# Mutational analysis of a nanobody modelled against a Taibaiella MORN repeat protein

The starting design is a nanobody of 121 residues that lies across the strands of a MORN repeat protein from Taibaiella and reaches into the adjoining loops. Every structure and binding effect described here is a prediction from modelled interfaces, not a measurement.

Target sequence: MGWNSIKYLLLLATLSGCLVALGQTKKTKPVKKEPEDSLNRTDERKQKQGTWFYRHEALRGEPAYSEFGNYKDDRKTGRWIKLDGENRLVSIENFSRGVLNGESQYYEEGKLTCIGTYRGLNPDNKVDSIWVTDPLSDQEVMVVVPSERGTMKHGLWRYYDARTGQLTREEEYQVDDLIFKKDFQYVTHTDSLRLKQRIDNMPHNRKTKSPERKVKSNIY

Starting nanobody: QVQLQESGGGLVQAGGSLRLSCAASRSLINANFMNWYRQPPGMQRELVATITSEGLTNYADSVKGRFTISRDRARNTVYLQMNSLKPEDTGVYYCNALLINLAQDSVDNYWGQGTQVTVSS

Predicted complex (target, then binder):
């Protein structure tokens, strides 16, 4: 019974003031089955667990797509990836406890068009708390938000031209409120070289981590 | 350069069997997903079967119980065993590999050239 028996005994030892004696006889037969590690699995409580892969064929003008990621207790968790009918990237989204939380990336025909951030609310609580900056006082204040809202845009949102990779718009959100927006366009060869550098530093184009750089904001 | 090469297609009578092979480069045999797609005459390509790098499998409803996907890492080959074939299974069968690079948030997508399967009534 190798290492698995040892692992279970240690877990039981922390639970039991009761009689699971280490090194003793067995009474309790180990559970006959380890949880099955299969694709598209539901557990005995009919909750989705582990890796799931969906394929949705084209229907009534809607294009085909696939999506995959992980569930824990019927809730999406970790990274979820969506692909189009030709298996090109459509989105990469991060989930916690079934809601979008963290960075999301969106693509058109496999080309990046948007990187944004979501703040996911904890569905196990009635409310959640978020620190925001009061735009009038510049002080951080805590706001209380009903968890039933699920998720909100919160943080930086950047938009890119799918053909050129050029950054075209930058937005910042607090609790779904748009608090800053800037549009961009190119005017010179020098500006084209700066664009090239930004494209090379996009998250999906980086080859190694680079030192943080200060960004000049004058793009006119 | 060919990264995926299908073989094993042909003409077979309804009710018969075929085994398709997808020879994969060494870099692709452990791809996060290896897929078989098919393209029936005049129709869009559709997913038939999937095997993950961990060996988990999934199938389209139209082929469940009749088709089996498997992988032989020693031969760098993914197989599709097709039993109880029907005329509706006729089409070009394609091997596909998806490499998910989470460190760079990217998906590398590879297709083979396809192999014809024709099921006569």
């Amino acid at each position: 019974m190798g290492w698995n028996s040892i692992k279970y005994l240690l877990l039981l030892a922390t639970l039991s003031g009761c009689l699971v004696a280490l090194g003793q006889t067995k009474k309790t037969k180990p559970v006959k089955k380890e949880p099955e590690d299969s694709l598209n699995r539901t557990d005995e409580r009919k909750q989705k667990q582990g890796t799931w892969f969906y394929r949705h064929e084209a229907l009534r003008g809607e294009p085909a797509y696939s999506e995959f990621g992980n569930y824990k207790d019927d809730r999406k968790t970790g990274r979820w990836i969506k692909l189009d009918g030709e298996n090109r990237l459509v989105s990469i989204e991060n989930f916690s406890r079934g809601v979008l939380n963290g960075e999301s990336q969106y693509y058109e025909e496999g080309k990046l068009t948007c990187i944004g951030t979501y703040r996911g609310l904890n569905p196990d609580n009635k409310v959640d708390s978020i620190w925001v900056t009061d735009p009038l006082s510049d002080q951080e204040v805590m706001v209380v938000v009903p968890s039933e809202r699920g998720t909100m845009k919160h943080g930086l949102w950047r938009y890119y031209d799918a053909r050129t990779g050029q950054l075209t718009r930058e937005e910042e959100y607090q609790v779904d409120d748009l608090i800053f927006k800037k549009d961009f366009q190119y005017v010179t060869h020098t500006d084209s070289l700066r664009l090239k550098q930004r494209i090379d530093n996009m998250p999906h184009n980086r080859k190694t981590k680079s030192p943080e750089r200060k960004v000049k904001s004058n793009i006119y | 350069q060919v990264q995926l090469q299908e073989s094993g297609g042909g003409l077979v009578q309804a009710g018969g069997s075929l085994r398709l092979s997808c020879a994969a480069s060494r870099s692709l045999i452990n791809a996060n997903f290896m897929n078989w797609y098919r393209q029936p005459p005049g129709m869009q390509r559709e997913l038939v079967a999937t095997i993950t790098s961990e060996g988990l499998t999934n199938y389209a409803d139209s082929v469940k119980g009749r088709f089996t996907i498997s992988r032989d890492r020693a031969r760098n080959t993914v197989y599709l065993q097709m039993n109880s074939l029907k005329p509706e299974d006729t089409g070009v069968y394609y091997c596909n590999a998806l490499l998910i690079n989470l460190a760079q948030d990217s998906v590398d997508n590879y297709w083979g050239q396809g192999t014809q399967v024709t099921v006569s009534s």

Numbering is sequential along each chain, not by an antibody scheme. In CDR1, Phe33 rests on the target's Phe53 and Phe68, while CDR2 residues Thr52, Leu56 and Asn58 gather around target Leu39. CDR3 covers the target's Ile81, Leu83 and Leu89, and its Asp105 forms a salt bridge with target Arg79. Framework Tyr37 and CDR3 Asn96 hydrogen-bond to target Asn87.

All mutations are in the nanobody. Each mutant is compared with the parent sequence, meaning the best design up to that point.

## Methionine in place of Phe33

The mutant is predicted to bind far worse, and no reliable pose emerges. Phe33 lies against the target's Phe53 and Phe68, and a flexible methionine probably cannot reproduce the fit of a flat ring among other aromatics.

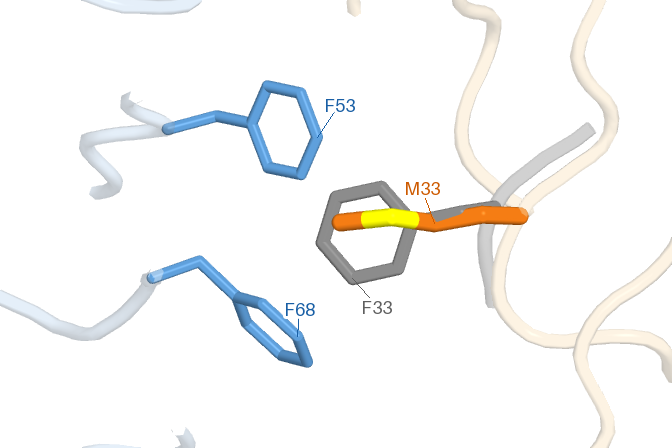
Methionine in place of Phe33 near target Phe53 and Phe68, with the old side chain gray, the new one orange and target residues blue. Only one of the repeated predictions is pictured each time, with dashes for its possible hydrogen bonds; the text goes by what most predictions agree on, which may be fewer bonds.

## Arginine in place of Ile100 and isoleucine in place of Val107

Computed binding falls steeply, leaving no dependable pose. In the parent, Ile100 contacts target Phe68, and Val107 contacts target Ile81, Leu83 and Leu89. Charge or added bulk could disturb this hydrophobic surface, but the two effects cannot be separated.

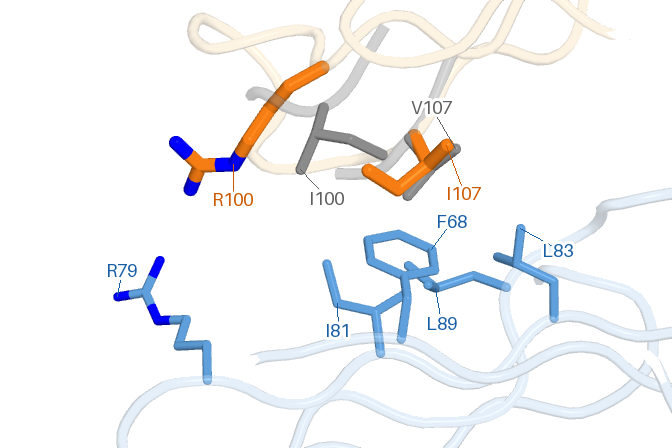
Arginine in place of Ile100 and isoleucine in place of Val107, overlaid near target Phe68, Ile81, Leu83 and Leu89.

## Glycine in place of Glu54 and arginine in place of Leu56

This pair is predicted to bind much worse, and its placement is uncertain. Glu54 has no consistent target contact, whereas Leu56 lies along target Asp37, Ser38 and Leu39. Losing that packing is one plausible cause; a loop loosened by glycine is another.

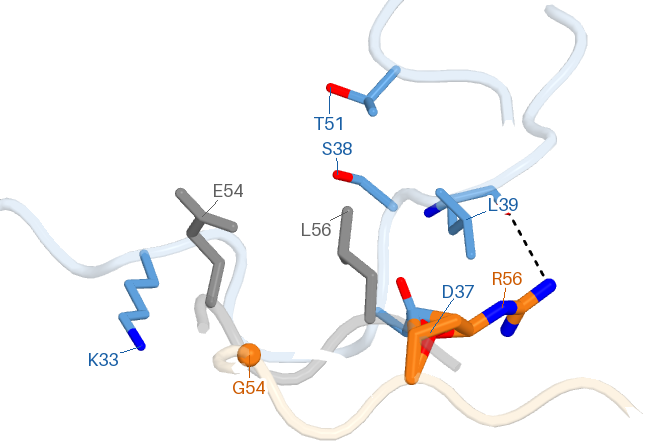
Glycine in place of Glu54 and arginine in place of Leu56, near target Asp37, Ser38 and Leu39.

## Glutamine in place of Thr52 and phenylalanine in place of Asn58

Computed binding drops sharply, with no trustworthy pose. Both original residues contact target Leu39 and both replacements are larger, so either might crowd it.

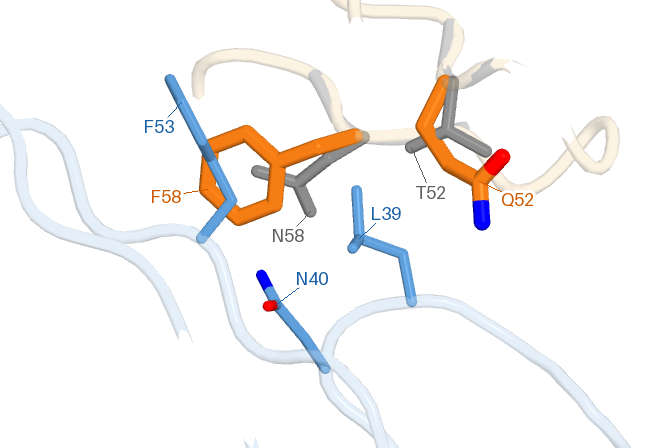
Glutamine in place of Thr52 and phenylalanine in place of Asn58, overlaid near target Leu39, Asn40 and Phe53.

## Alanine in place of Asn58

The mutant is predicted to bind better and becomes the parent sequence. Alanine keeps the contact with target Leu39, although Asn109 stops packing against target Asn87. A methyl group probably suits the neighbouring leucine better than a polar amide does.

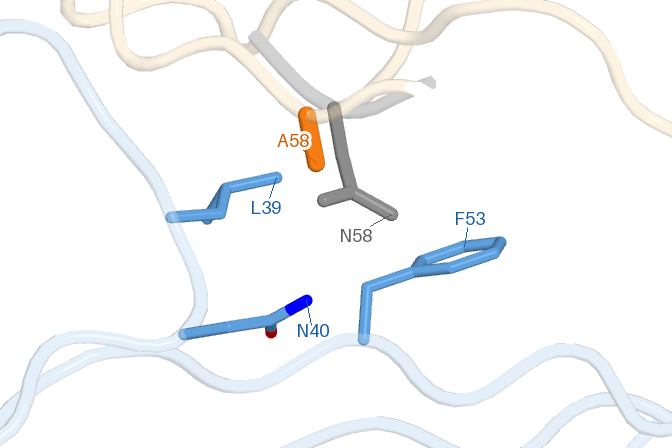
Alanine in place of Asn58, near target Leu39, Asn40 and Phe53.

## Glutamine in place of Phe33 and glutamine in place of Thr57

Computed binding goes down heavily, and the pose is unresolved. The aromatic contact of Phe33 is removed, and Thr57, whose backbone hydrogen-bonds to that of target Asp37 and Leu39, also changes. The earlier methionine result casts suspicion on position 33 without clearing position 57.

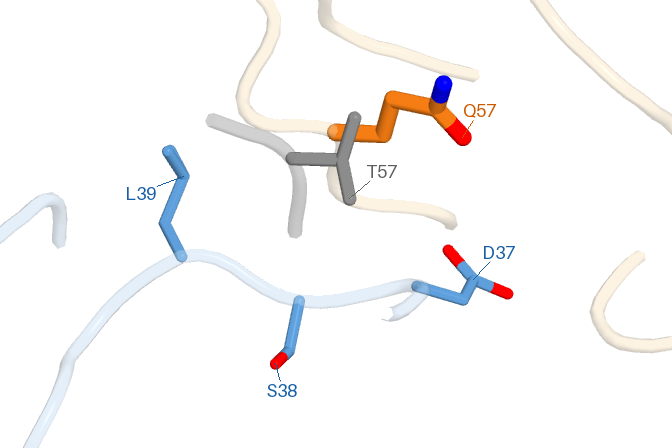
Glutamine in place of Thr57, near target Asp37, Ser38 and Leu39.

## Tryptophan in place of Asp105

Computed binding is essentially unchanged, so the parent stays. In this parent, the aspartate hydrogen-bonds to target Gln105 but sits near the like charge of target Glu103. Tryptophan instead packs against the target's Arg79, Ile92 and Gln105, with a backbone hydrogen bond to target Tyr107. The new contacts may simply offset the lost side-chain bond.

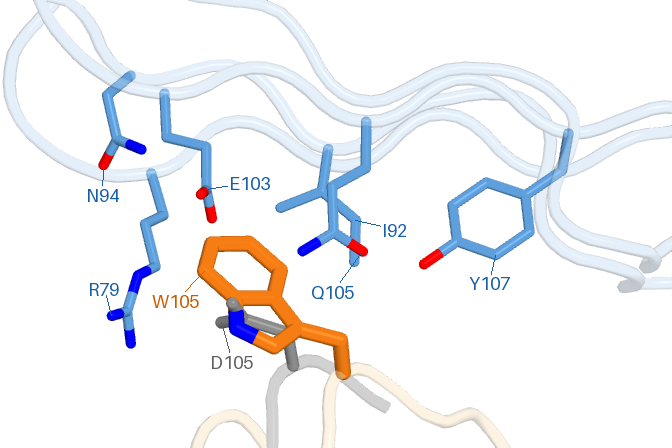
Tryptophan in place of Asp105, near target Arg79, Ile92, Glu103, Gln105 and Tyr107.

## Serine in place of Ala58 and serine in place of Asp105

The double mutant is predicted to bind worse. Ser58 still meets target Leu39, but Ser105 gives up target Gln105 and only grazes target Leu89 and Tyr107. Some packing appears elsewhere, while Tyr37, Leu47 and Asn109 lose hydrogen bonds to the target. Either serine could be responsible.

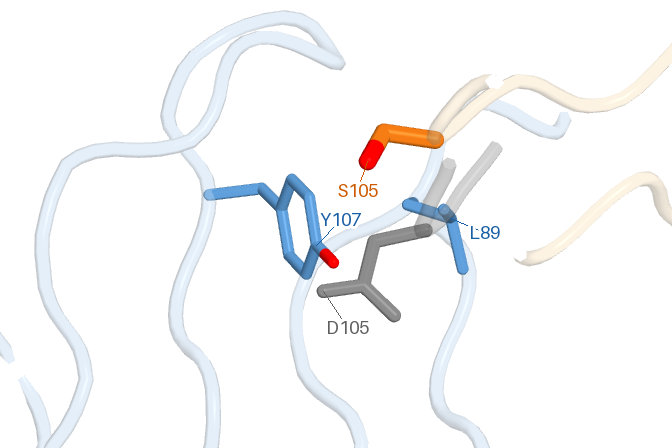
Serine in place of Asp105 near target Leu89 and Tyr107, with the parent overlaid on the mutant's pose.

## Isoleucine in place of Phe33 and threonine in place of Leu56

A large fall in computed binding accompanies this pair, which has no credible pose. Both mutations shrink side chains that rest on the target, Phe33 on its aromatic pair and Leu56 on the loop around its Leu39. Their separate costs are unknown.

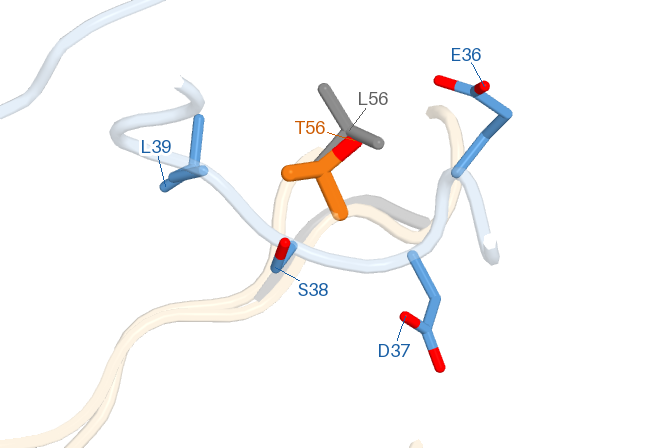
Threonine in place of Leu56, overlaid near target Asp37, Ser38 and Leu39.

## Aspartate in place of Ser106

The mutant is predicted to bind about as well as the parent and is not kept. Serine only brushes target Leu89; in a shifted pose, aspartate adds equally faint contacts with target Ile92 and Lys216, and Asn109 packs against target Asn87 again. Position 106 appears peripheral.

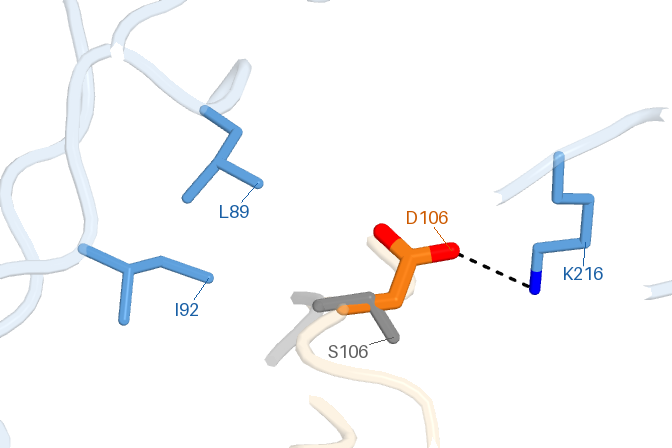
Aspartate in place of Ser106 near target Leu89, Ile92 and Lys216, with the parent overlaid on the mutant's pose.

## Methionine in place of Thr57 and tryptophan in place of Asp105

Computed binding goes up, and both mutations enter the parent sequence. The pose shifts, with Trp105 packing against the target's Arg79, Ile92, Glu103 and Gln105 and bonding through its backbone to target Tyr107. Asn109 gains packing and a hydrogen bond at target Asn87. Met57 only skims target Leu39, without the backbone bonds of Thr57. Since tryptophan alone was neutral, the gain seems to need methionine, alone or in combination, though its own contacts do not explain why.

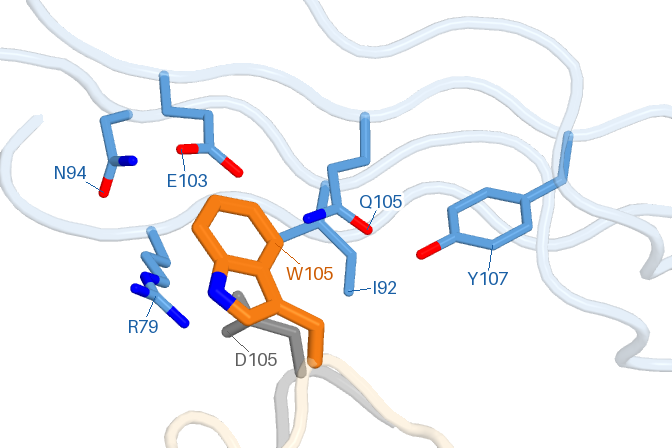
Tryptophan in place of Asp105, among target Arg79, Ile92, Glu103, Gln105 and Tyr107.

## Asparagine in place of Ala58 and serine in place of Trp105

This mutant is predicted to bind far worse. In a shifted pose, Asn58 still contacts target Leu39, and Ser105 hydrogen-bonds to target Gln105 and Tyr107 but loses the broad packing of tryptophan. Reversing the favorable alanine mutation may also contribute.

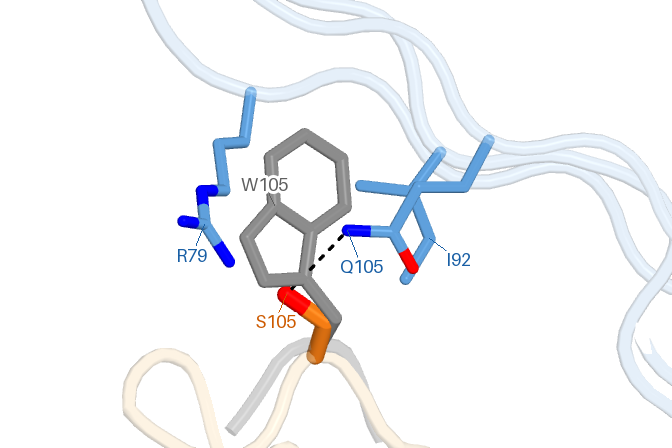
Serine in place of Trp105 near target Arg79, Ile92 and Gln105, with the parent overlaid on the mutant's pose.

## Methionine in place of Phe33 in the current parent

Computed binding goes down by a wide margin. Methionine does reach target Phe53 and Phe68 here, but the pose shifts. Touching the same partners is apparently not enough, which suggests that the ring's shape matters.

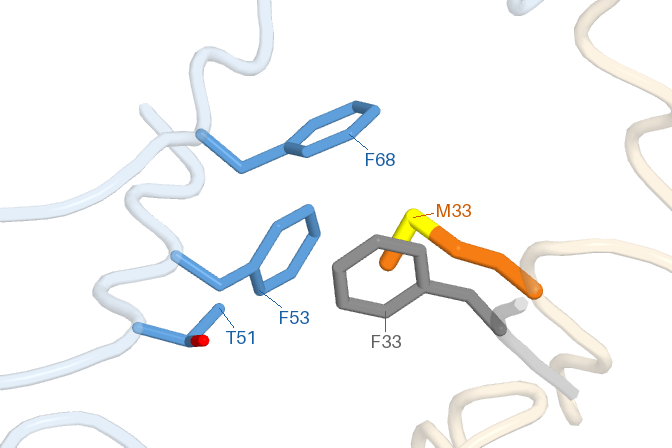
Methionine in place of Phe33, near target Thr51, Phe53 and Phe68.

## Valine in place of Ile100

The mutant is predicted to bind better and takes over as the parent sequence. Isoleucine contacts target Phe68 and Ile81, whereas valine keeps only Phe68, and framework Trp111 gains packing against target Glu86. Removing one carbon may let CDR3 settle more comfortably, though the contacts alone do not establish this.

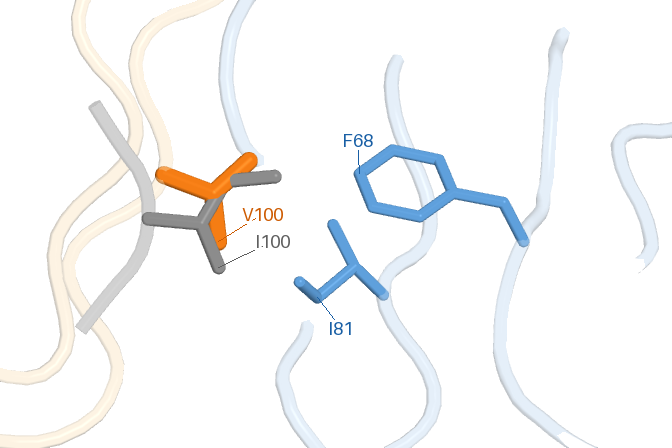
Valine in place of Ile100, near target Phe68 and Ile81.

## Leucine in place of Asn109

Computed binding declines severely, and no convincing pose remains. Asn109 hydrogen-bonds to the backbone of target Glu86 and Asn87. Leucine is similar in size, but its side chain cannot make those bonds, which likely accounts for the loss.

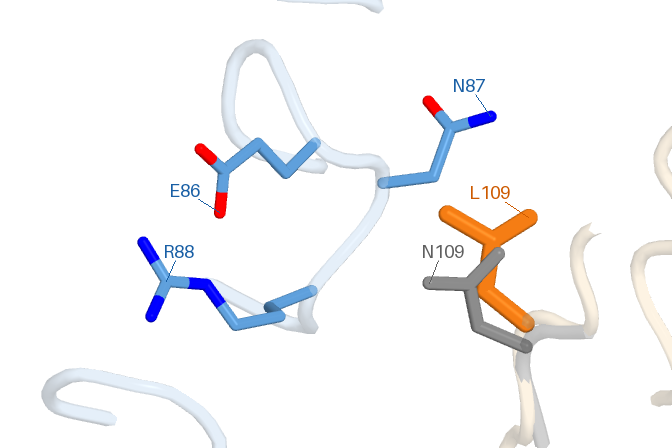
Leucine in place of Asn109, overlaid near target Glu86, Asn87 and Arg88.

## Tyrosine in place of Ala58

The mutant is predicted to bind much worse. Tyrosine contacts target Phe53 instead of Leu39, and although Leu56 gains target Asp37, Trp111 loses its hydrogen bond and packing at target Glu86. The ring is probably too large for the space that alanine occupies.

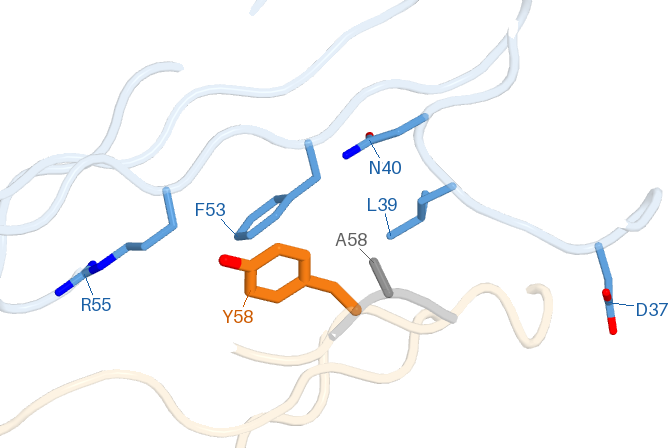
Tyrosine in place of Ala58, near target Leu39, Phe53 and Arg55.

## Asparagine in place of Leu56

Computed binding goes down substantially. Leucine packs against target Ser38 and Leu39, whereas asparagine makes only glancing contact with that loop. The pose shifts and Trp111 lets go of target Glu86. A hydrophobic side chain here seems to help seat the whole nanobody.

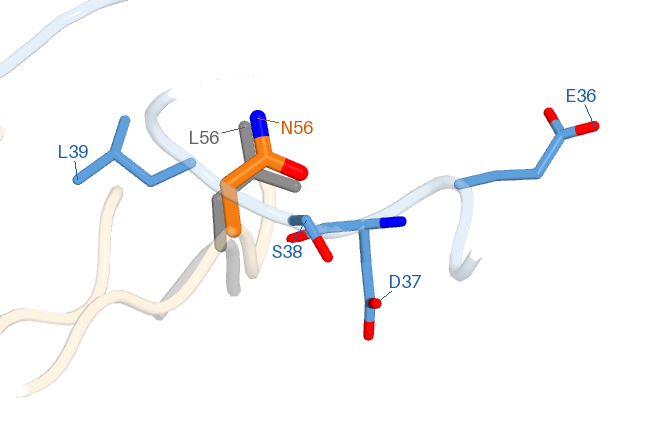
Asparagine in place of Leu56, near target Asp37, Ser38 and Leu39.

## The final design and what the target favors

The best design carries methionine in place of Thr57, alanine in place of Asn58, valine in place of Ile100 and tryptophan in place of Asp105. It is predicted to bind far better than the start, with a confidently modelled interface in which the Met57 backbone hydrogen-bonds to that of target Ser38 and Leu39.

Final nanobody: QVQLQESGGGLVQAGGSLRLSCAASRSLINANFMNWYRQPPGMQRELVATITSEGLMAYADSVKGRFTISRDRARNTVYLQMNSLKPEDTGVYYCNALLVNLAQWSVDNYWGQGTQVTVSS

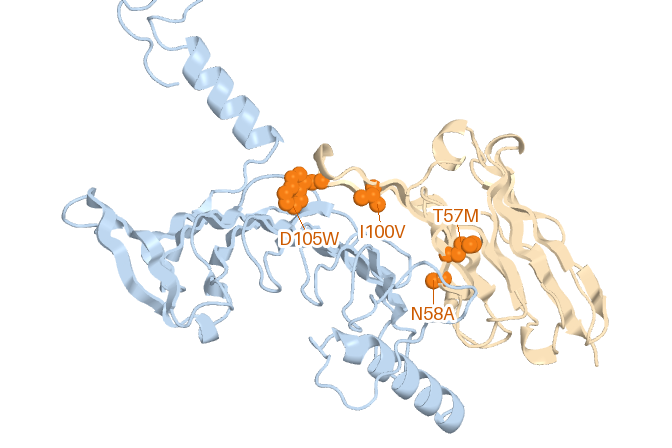
The final complex, with the target pale blue, the nanobody pale orange and side chains that differ from the start as orange spheres.

The predictions favor phenylalanine at nanobody position 33 against the target's Phe53 and Phe68, with a compact valine at 100 also meeting Phe68. Around target Leu39, they favor a hydrophobic leucine at 56 and a small alanine at 58. Tryptophan at 105, spread over the target's Arg79, Ile92, Glu103 and Gln105, is favored in company with methionine at 57.

The target's Glu86 and Asn87 loop calls for hydrogen-bonding partners, supplied by Asn109 along with Tyr37, Asn96 and Trp111, although only Asn109 is tested. The predictions argue against giving up the ring at 33, making 56 polar, adding a bulky ring at 58, or removing the amide at 109.